A tyrosine on a helix near the start of the target's chain was the most distinctive residue of this site, lying against both of the contacting helices of an 83-residue minibinder. The target was a restriction endonuclease type IV Mrr domain-containing protein from an unclassified Richelia, possibly just one domain of it.

Target: MLEVKNNYYLIADEYGTPELKISNLLRAFSSCPQKLGEGYKEVGLGLFTDEPQLSFLDFYLKQGEKLIIGEIRNYPVLNLDVATSIQEELKVSMQEANAQEAILIVPSIVSTEIQDYLKQHNIIVWDIEDIQVIEEIRNNLIKETVPIQQLAHA

Starting binder: SERKKEKKERKIMFLIVFTLILLMEKVQRKLENEDEDNEELEEILEDLEDLFFEVVDIVRAGNYDEDKSIEILESIYKIAEAL

In silico complex, binder last:
Amino acid sequence: MLEVKNNYYLIADEYGTPELKISNLLRAFSSCPQKLGEGYKEVGLGLFTDEPQLSFLDFYLKQGEKLIIGEIRNYPVLNLDVATSIQEELKVSMQEANAQEAILIVPSIVSTEIQDYLKQHNIIVWDIEDIQVIEEIRNNLIKETVPIQQLAHA
Amino acid sequence: SERKKEKKERKIMFLIVFTLILLMEKVQRKLENEDEDNEELEEILEDLEDLFFEVVDIVRAGNYDEDKSIEILESIYKIAEAL
């Protein structure tokens, strides 16, 4: 007797941490990185890479030959003190990875002032509103694969 | 250094979570493709699900431990050999 299938990714999202949920979200774009942004040819989690210099990162993107490093931080508030600290950390990480740009994912609302500060240091913030848009894109990918059964009835 | 150690341990557990999900999906696909019940595959799936819930609990609690990670990886290896 077959049982109702579990959606294991949904379970991990619901019972895990924000970092696990966001990592799972990014993993879903590994087969279609261009859906995450124009010109992206690879989206990868550091934990899955064969490149030792990238394995320390939470994630990375490749746009042509350009490497963009990624970090996920569950800050309840990203104020200037925290932003200064992470900016200094990411500057070192960019140098070590030979990257000129970084993305910082923060699952909270981040003020325009803080986003502008980090952008001056080549750090692009994806806050909770950006994450929600990315989730909608992932959900639409799932919907695009469902209609085959409807066509089979014709 | 302590922060780097915790980040490494977190990443290992995330790797284990994703490995378990891939294995469970593989077993589910095998079960869907069979005409009859397969008690061996159903037992394998139950064993994988037990490990999966244990690992997700560890991730939620933040109770990372290298010895536990090795024990879980050994359990996964043994289950995967049956596939």
């Amino acid at each position: 007797m077959l049982e109702v299938k579990n959606n294991y990714y949904l379970i991990a999202d619901e019972y895990g941490t924000p970092e696990l949920k966001i990592s799972n979200l990014l993993r879903a774009f590994s087969s279609c990185p261009q859906k995450l942004g124009e010109g992206y040819k690879e989206v990868g989690l550091g934990l899955f890479t064969d490149e030792p210099q990238l394995s320390f990162l939470d994630f990375y993107l490749k746009q042509g030959e350009k490497l963009i490093i990624g970090e996920i931080r569950n800050y309840p508030v990203l104020n200037l003190d925290v932003a200064t600290s992470i900016q200094e950390e990411l500057k070192v990480s960019m140098q070590e990875a030979n990257a000129q740009e970084a993305i910082l994912i923060v699952p909270s609302i981040v003020s325009t002032e803080i986003q502008d500060y980090l952008k001056q240091h080549n750090i692009i913030v994806w806050d909770i509103e950006d994450i929600q848009v990315i989730e909608e894109i992932r959900n639409n990918l799932i919907k695009e694969t469902v209609p085959i059964q409807q066509l089979a009835h014709a | 250094s302590e922060r780097k150690k915790e980040k490494k341990e977190r990443k290992i557990m995330f790797l284990i979570v994703f490995t378990l999900i891939l294995l469970m999906e593989k077993v589910q696909r095998k079960l869907e493709n069979e005409d009859e019940d397969n008690e061996e595959l159903e037992e394998i799936l139950e064993d994988l699900e037990d490990l999966f819930f244990e690992v997700v609990d560890i991730v939620r609690a933040g109770n990372y431990d290298e010895d536990k990670s090795i024990e879980i990886l050994e359990s996964i290896y043994k289950i995967a050999e049956a596939l």

All structures and binding effects here were model predictions, and experiments might show otherwise.

Beyond that tyrosine, Tyr8, the target offered a largely nonpolar surface around Leu20 and Phe48, and an acidic patch at Asp58 and Glu71. Each candidate was made from the best design so far, the parent, and compared with it. Edited residues always belong to the binder, and the partners they touch belong to the target.

## Candidate 1

K11L and Q28L changed the first helix, where Lys11 hydrogen-bonded to the target backbone from Ser55 to Leu57, and Gln28 lay against Lys5 and Tyr8, hydrogen-bonding to the latter. Bearing these substitutions, the binder was predicted to bind far more strongly, and it became the parent. Leu11 packed on Phe56 and Leu28 on Tyr8, while binder Val59 reached Thr17 and Leu20. Leucine probably suited these aromatic surfaces because it costs less to strip of water.

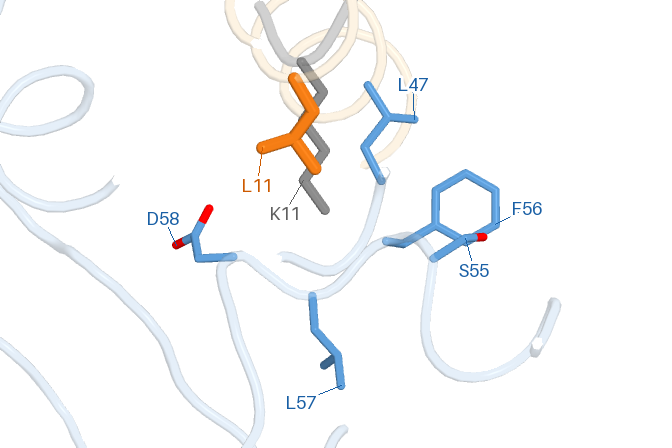
K11L near Ser55, Phe56 and Leu57, with the old side chain gray, the new one orange and target residues blue. Throughout, dashed lines are the polar contacts of just the one model drawn; the text follows the consensus of the predictions, so the two can differ.

## Candidate 2

F18M replaced a ring nestled among Tyr9, Leu20, Ser23, Asn24, Arg27 and Phe48, while R60H replaced a hydrogen-bond donor to the Tyr15 backbone. Due to these edits, the predicted interaction was severely undermined. No reliable bound structure emerged. Flexible methionine may have filled the ring's space poorly, or histidine may have fallen short of the backbone.

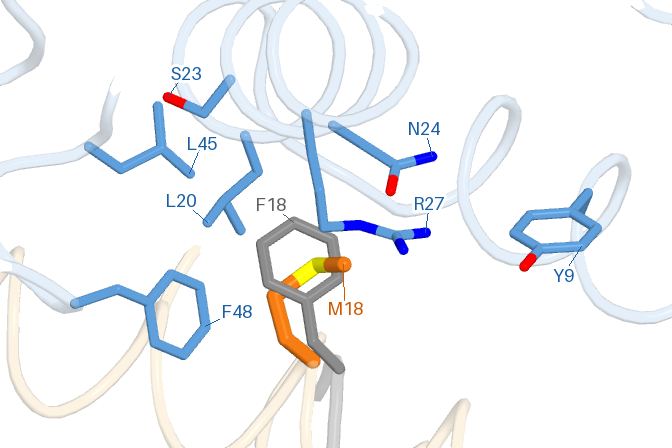
F18M among Tyr9, Leu20, Arg27 and Phe48.

## Candidate 3

R10G accompanied R60H. Arg10 had formed a salt bridge with Asp58, and Arg60 had bonded to the Tyr15 backbone. What this variant did to predicted binding was reduce it sharply. Its placement on the target was uncertain. Glycine cannot form a salt bridge and tends to loosen helices, although R60H could also have been responsible.

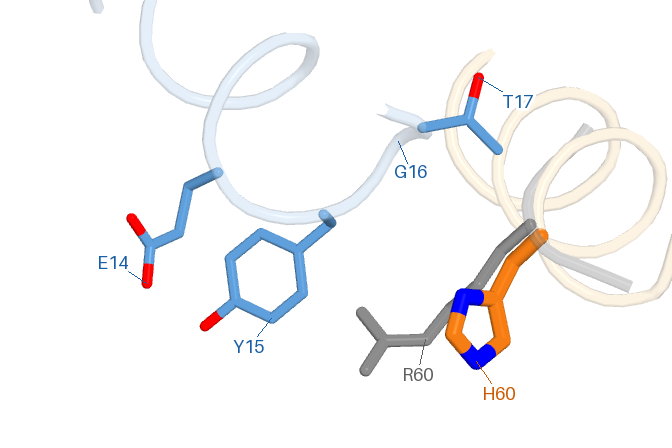
R60H near Tyr15 and Gly16, overlaid on the parent's pose.

## Candidate 4

R3K, K8W, F18Q and M24V came together. Arg3 lay near the like-charged Arg73, Lys8 rested on Phe56, Phe18 sat between Leu20 and Phe48, and Met24 touched Tyr8. With these edits in place, computed binding was much weaker than the parent's. The complex could not be modelled with confidence. A polar amide among leucine and aromatic side chains was one plausible cause.

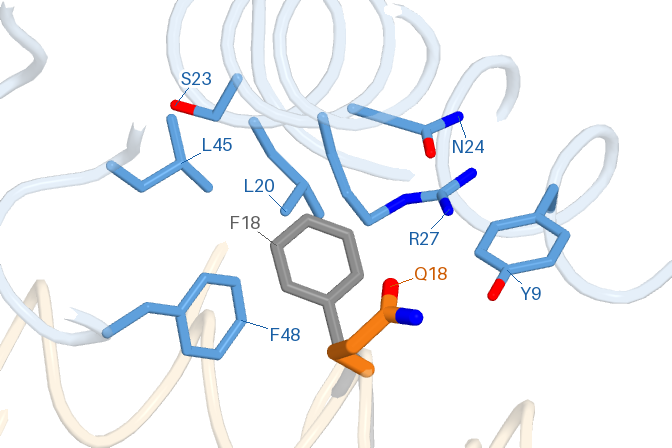
F18Q among Tyr9, Leu20 and Phe48, overlaid on the parent's pose.

## Candidate 5

R10D altered the partner of Asp58, and E32Q a residue with no steady target contact. Against the target, the pair made for a far worse predicted binder, with no dependable pose. Aspartate facing Asp58 would turn attraction into repulsion, making R10D the likelier cause.

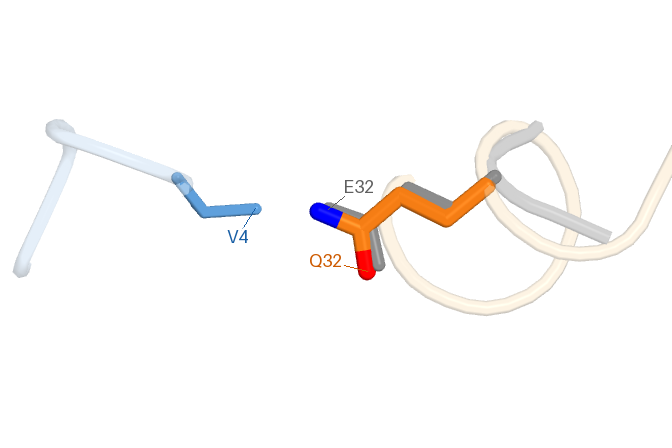
E32Q near Val4, overlaid on the parent's pose.

## Candidate 6

E25N shortened a glutamate that grazed Tyr8 and Tyr9, and R29E reversed a charge with no steady partner. Bearing both, the binder was expected to bind more strongly, and it became the parent. Asn25 brushed Lys5 and Asn6 as well as the tyrosines, while Glu29 stayed clear of the target. Such light contacts did not explain the gain.

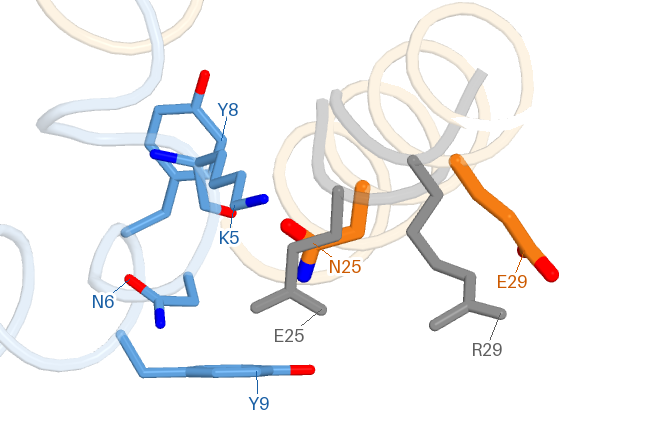
E25N and R29E near Lys5, Asn6, Tyr8 and Tyr9.

## Candidate 7

E32N, F52Y, V56I and R60K were combined. In the new parent, Glu32 formed a salt bridge with Lys5, Phe52 packed on Tyr8, Ile11 and Ala12, and Val56 and Arg60 lay against Tyr15. Due to these edits, the modelled interaction was greatly weakened. No trustworthy arrangement was found. Burying the hydroxyl of Tyr52 or losing the salt bridge may have contributed.

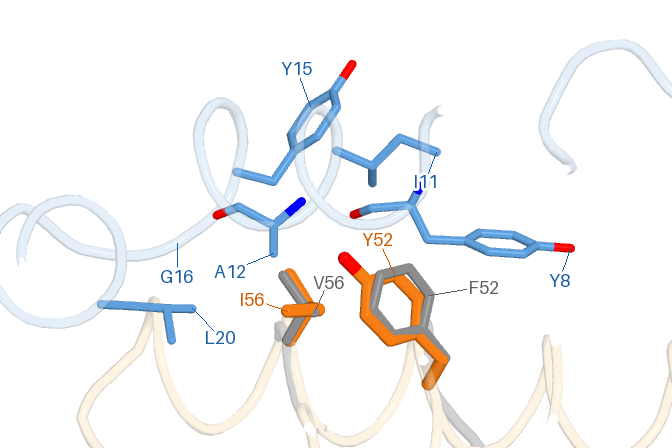
F52Y and V56I near Tyr8, Ile11, Ala12 and Tyr15, overlaid on the parent's pose.

## Candidate 8

L22F enlarged a residue that just reached Tyr9, and F52M exchanged the ring lying on Tyr8, Ile11 and Ala12. The variant's effect on predicted binding was a steep reduction, leaving the pose unresolved. Methionine perhaps covered this patch less well than a flat ring, or Phe22 crowded its neighbors.

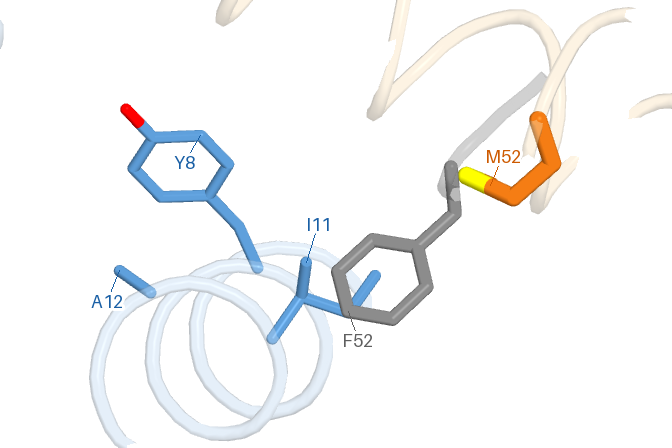
F52M beside Tyr8, Ile11 and Ala12.

## Candidate 9

L28F and V59F introduced rings where Leu28 touched Tyr8 and Val59 touched Thr17 and Leu20. With them in place, expected binding was far weaker than the parent's. The model could not settle on a complex. One or both sites may have lacked room for a ring.

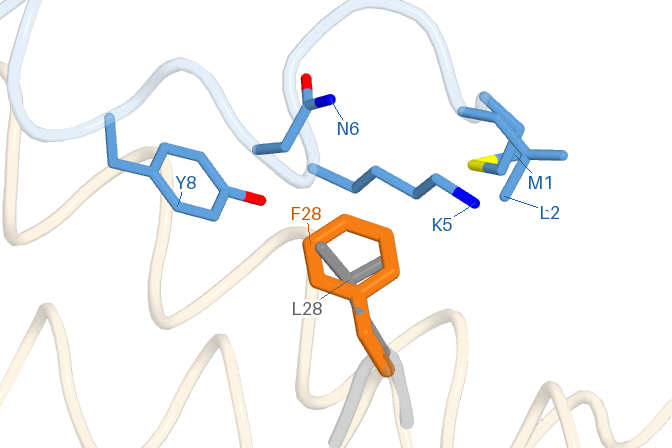
L28F near Lys5 and Tyr8, overlaid on the parent's pose.

## Candidate 10

R3K and E32Y changed two salt-bridging residues: Arg3, which paired with Glu89 close to Arg73, and Glu32, which paired with Lys5. The edits made for a much poorer predicted binder. Lys3 found no steady partner, Tyr32 packed on Met1, and binder Leu11 lost Phe56. The new packing apparently could not repay those losses and the broken salt bridges.

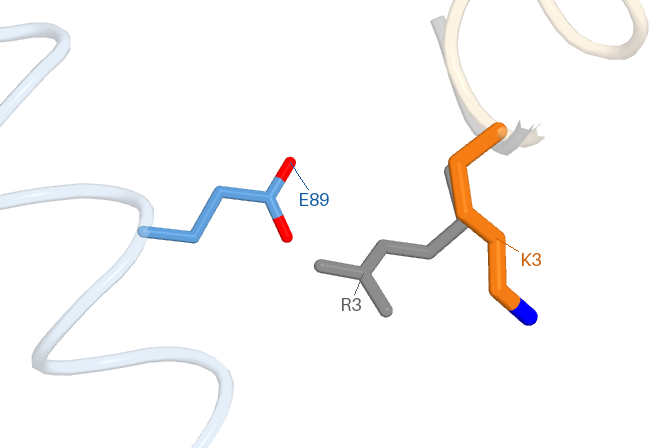
R3K near Glu89.

## Candidate 11

F18M was paired with E32Q, changing the ring between Leu20 and Phe48 and the partner of Lys5. Bearing these substitutions, the binder was computed to bind far less strongly, and had no convincing pose. Every replacement of Phe18 had fared badly, suggesting that its ring mattered, although none was tested alone.

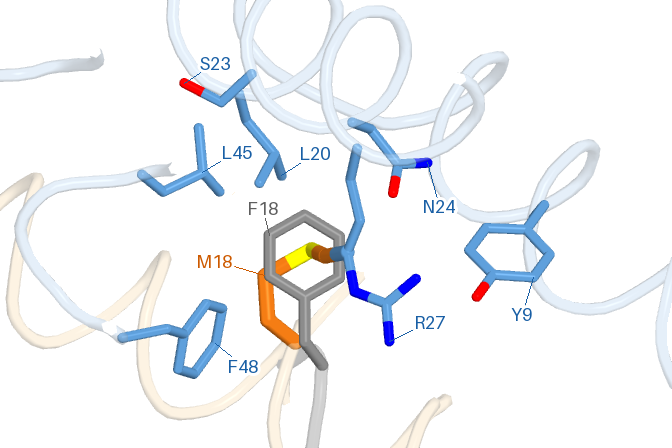
F18M among Leu20, Ser23, Asn24 and Phe48.

## Candidate 12

K8M, L15G, V56L and V59I spanned both helices. Lys8 had touched Phe56, Leu15 had packed on Leu47 and Phe48, Val56 on Tyr15, and Val59 on Thr17 and Leu20. Due to these edits, the predicted interaction was reinforced, and the candidate became the parent.

Met8 kept Phe56, Gly15 only skimmed the leucine's former partners, Leu56 reached Ala12 as well as Tyr15, and Ile59 retained Thr17. Binder Phe53 and Asp57 now engaged Tyr15, and Arg60 met Gly16, although Val17 lost Leu20 and Phe18 lost Leu47. A closer fit of the second helix around Tyr15 may have outweighed the losses, but no single edit could be credited.

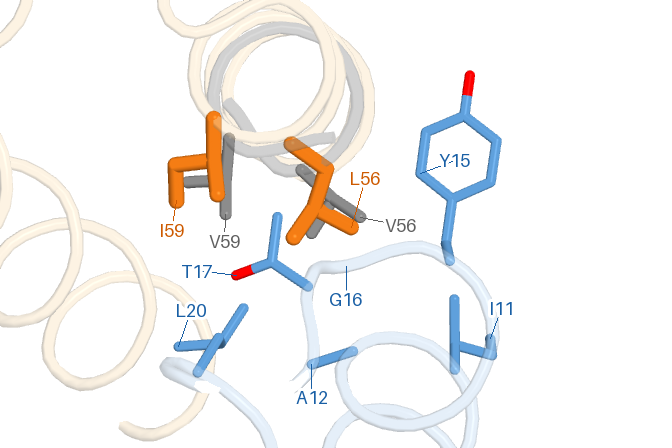
V56L and V59I near Ala12, Tyr15, Thr17 and Leu20.

## Candidate 13

F14E replaced a ring on Glu19, Leu20 and Ser23, and M24A trimmed a side chain on Tyr8. What the variant did to predicted binding was essentially nothing, so the parent stayed. Glu14 still touched Leu20, Ala24 still touched Tyr8, and binder Leu11 gained Asp58. Neither original side chain seemed essential.

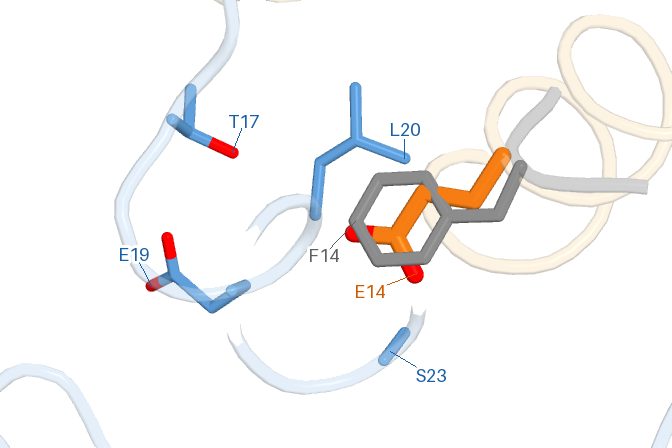
F14E near Glu19, Leu20 and Ser23.

## Candidate 14

K7Y, R10Y, F14N and L22I all lay in the first helix. Lys7 had bonded to Glu71 and the Phe56 backbone, Arg10 had paired with Asp58, Phe14 had covered Glu19, Leu20 and Ser23, and Leu22 had grazed Tyr9. With these edits in place, modelled binding was far weaker than the parent's.

Tyr7 hydrogen-bonded to Asp58 and Glu71, Tyr10 lay on Glu19, Asn14 kept Leu20, and Ile22 still grazed Tyr9. Binder Phe52 lost Ala12 and Arg60 lost Gly16. Neutral hydroxyls were probably poor substitutes for positive charges at the acidic patch.

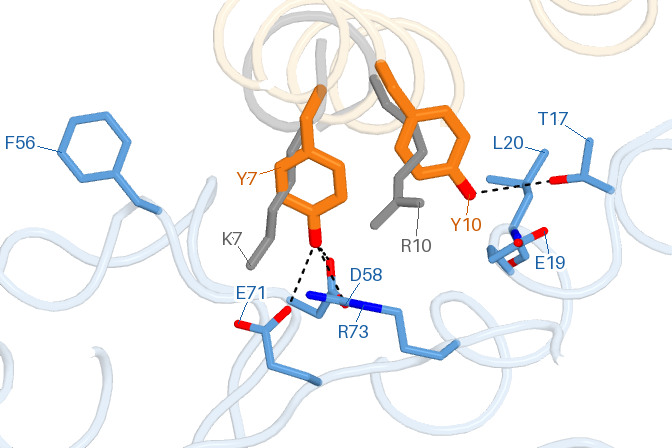
K7Y and R10Y near Glu19, Asp58 and Glu71.

## Candidate 15

R10Q and F14N put amides in place of the Asp58 partner and the ring on Glu19, Leu20 and Ser23. Against the target, they made for a worse predicted binder. Gln10 scarcely reached Glu19, Asn14 touched Leu20, and binder Lys7 moved toward the like-charged Arg73, while Lys4 lost its salt bridge with Glu96. Since position 14 had tolerated glutamate, losing Arg10 seemed the likelier cause.

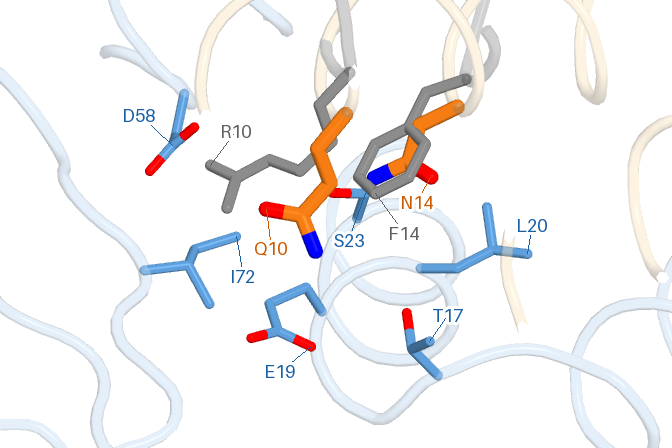
F14N and R10Q near Glu19, Leu20 and Asp58.

## Candidate 16

K7L replaced the lysine bonded to Glu71 and the Phe56 backbone, and L11F enlarged the leucine on Leu47 and Phe56. Bearing the pair, the binder was predicted to bind much less strongly. Phe11 spread onto Leu57 and Asp58, but Leu7 had no steady partner and binder Lys4 lost Glu96. Wider packing apparently could not replace the charge pairs.

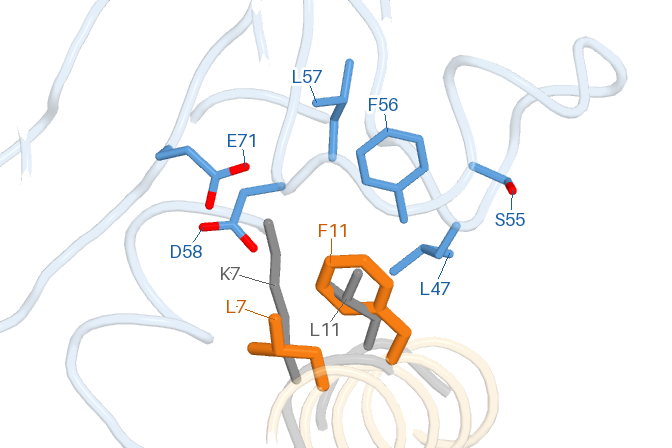
L11F and K7L near Leu47, Phe56, Asp58 and Glu71.

## Candidate 17

R10K changed the arginine paired with Asp58, and L56R the leucine on Ala12 and Tyr15. Due to these edits, the computed interaction was badly undermined, with no credible bound structure. Arg56 would have brought charge into a nonpolar contact, and lysine may have reproduced the arginine's bridge poorly.

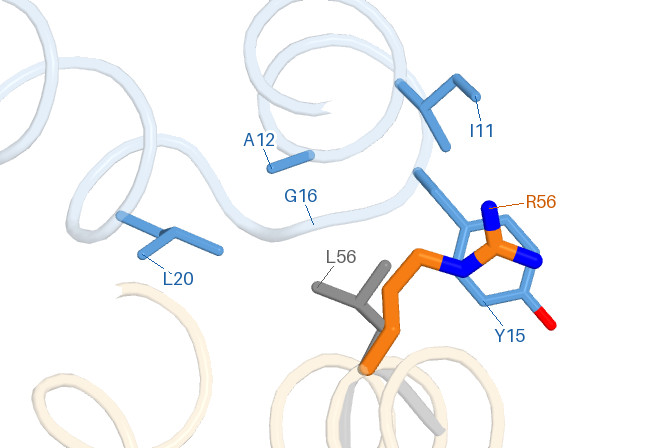
L56R near Ala12 and Tyr15, overlaid on the parent's pose.

## The resulting design

Candidate 12 was the best overall, carrying K8M, K11L, L15G, E25N, Q28L, R29E, V56L and V59I. Its interface was modelled with confidence, and its predicted binding far exceeded that of the starting design.

Final binder: SERKKEKMERLIMFGIVFTLILLMNKVLEKLENEDEDNEELEEILEDLEDLFFEVLDIIRAGNYDEDKSIEILESIYKIAEAL

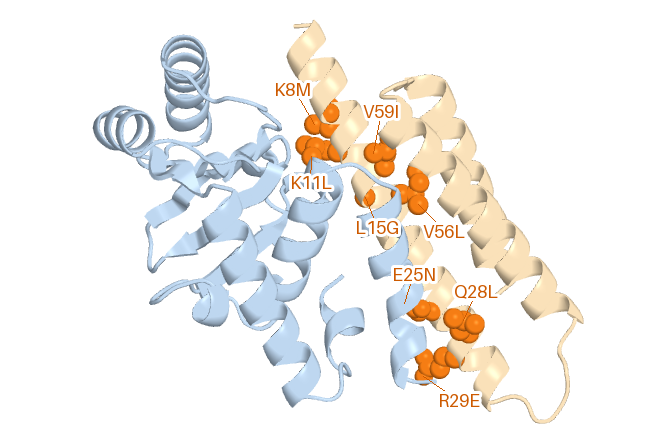
The final complex, with the target pale blue, the binder pale orange and side chains changed from the start as orange spheres.

Because edits always came in groups, the preferences of individual positions remained inferences. The predictions favored phenylalanine at binder position 18, against target Leu20 and Phe48, and at 52, against Tyr8, Ile11 and Ala12. They favored aliphatic side chains around these rings: Leu11 on target Phe56, Leu28 on Tyr8, Leu56 on Ala12 and Tyr15, and Ile59 on Thr17. They also favored positive charges facing the target's acids, especially binder Arg10 at Asp58 and Lys7 at Glu71, and retaining Arg60 beside Tyr15. Binder positions 14, 15 and 24 appeared to tolerate smaller side chains.

On these predictions, the changes to avoid were removing either key ring, neutralizing or reversing those positive charges, placing a charge at binder position 56, and adding aromatic bulk at 28 and 59 together.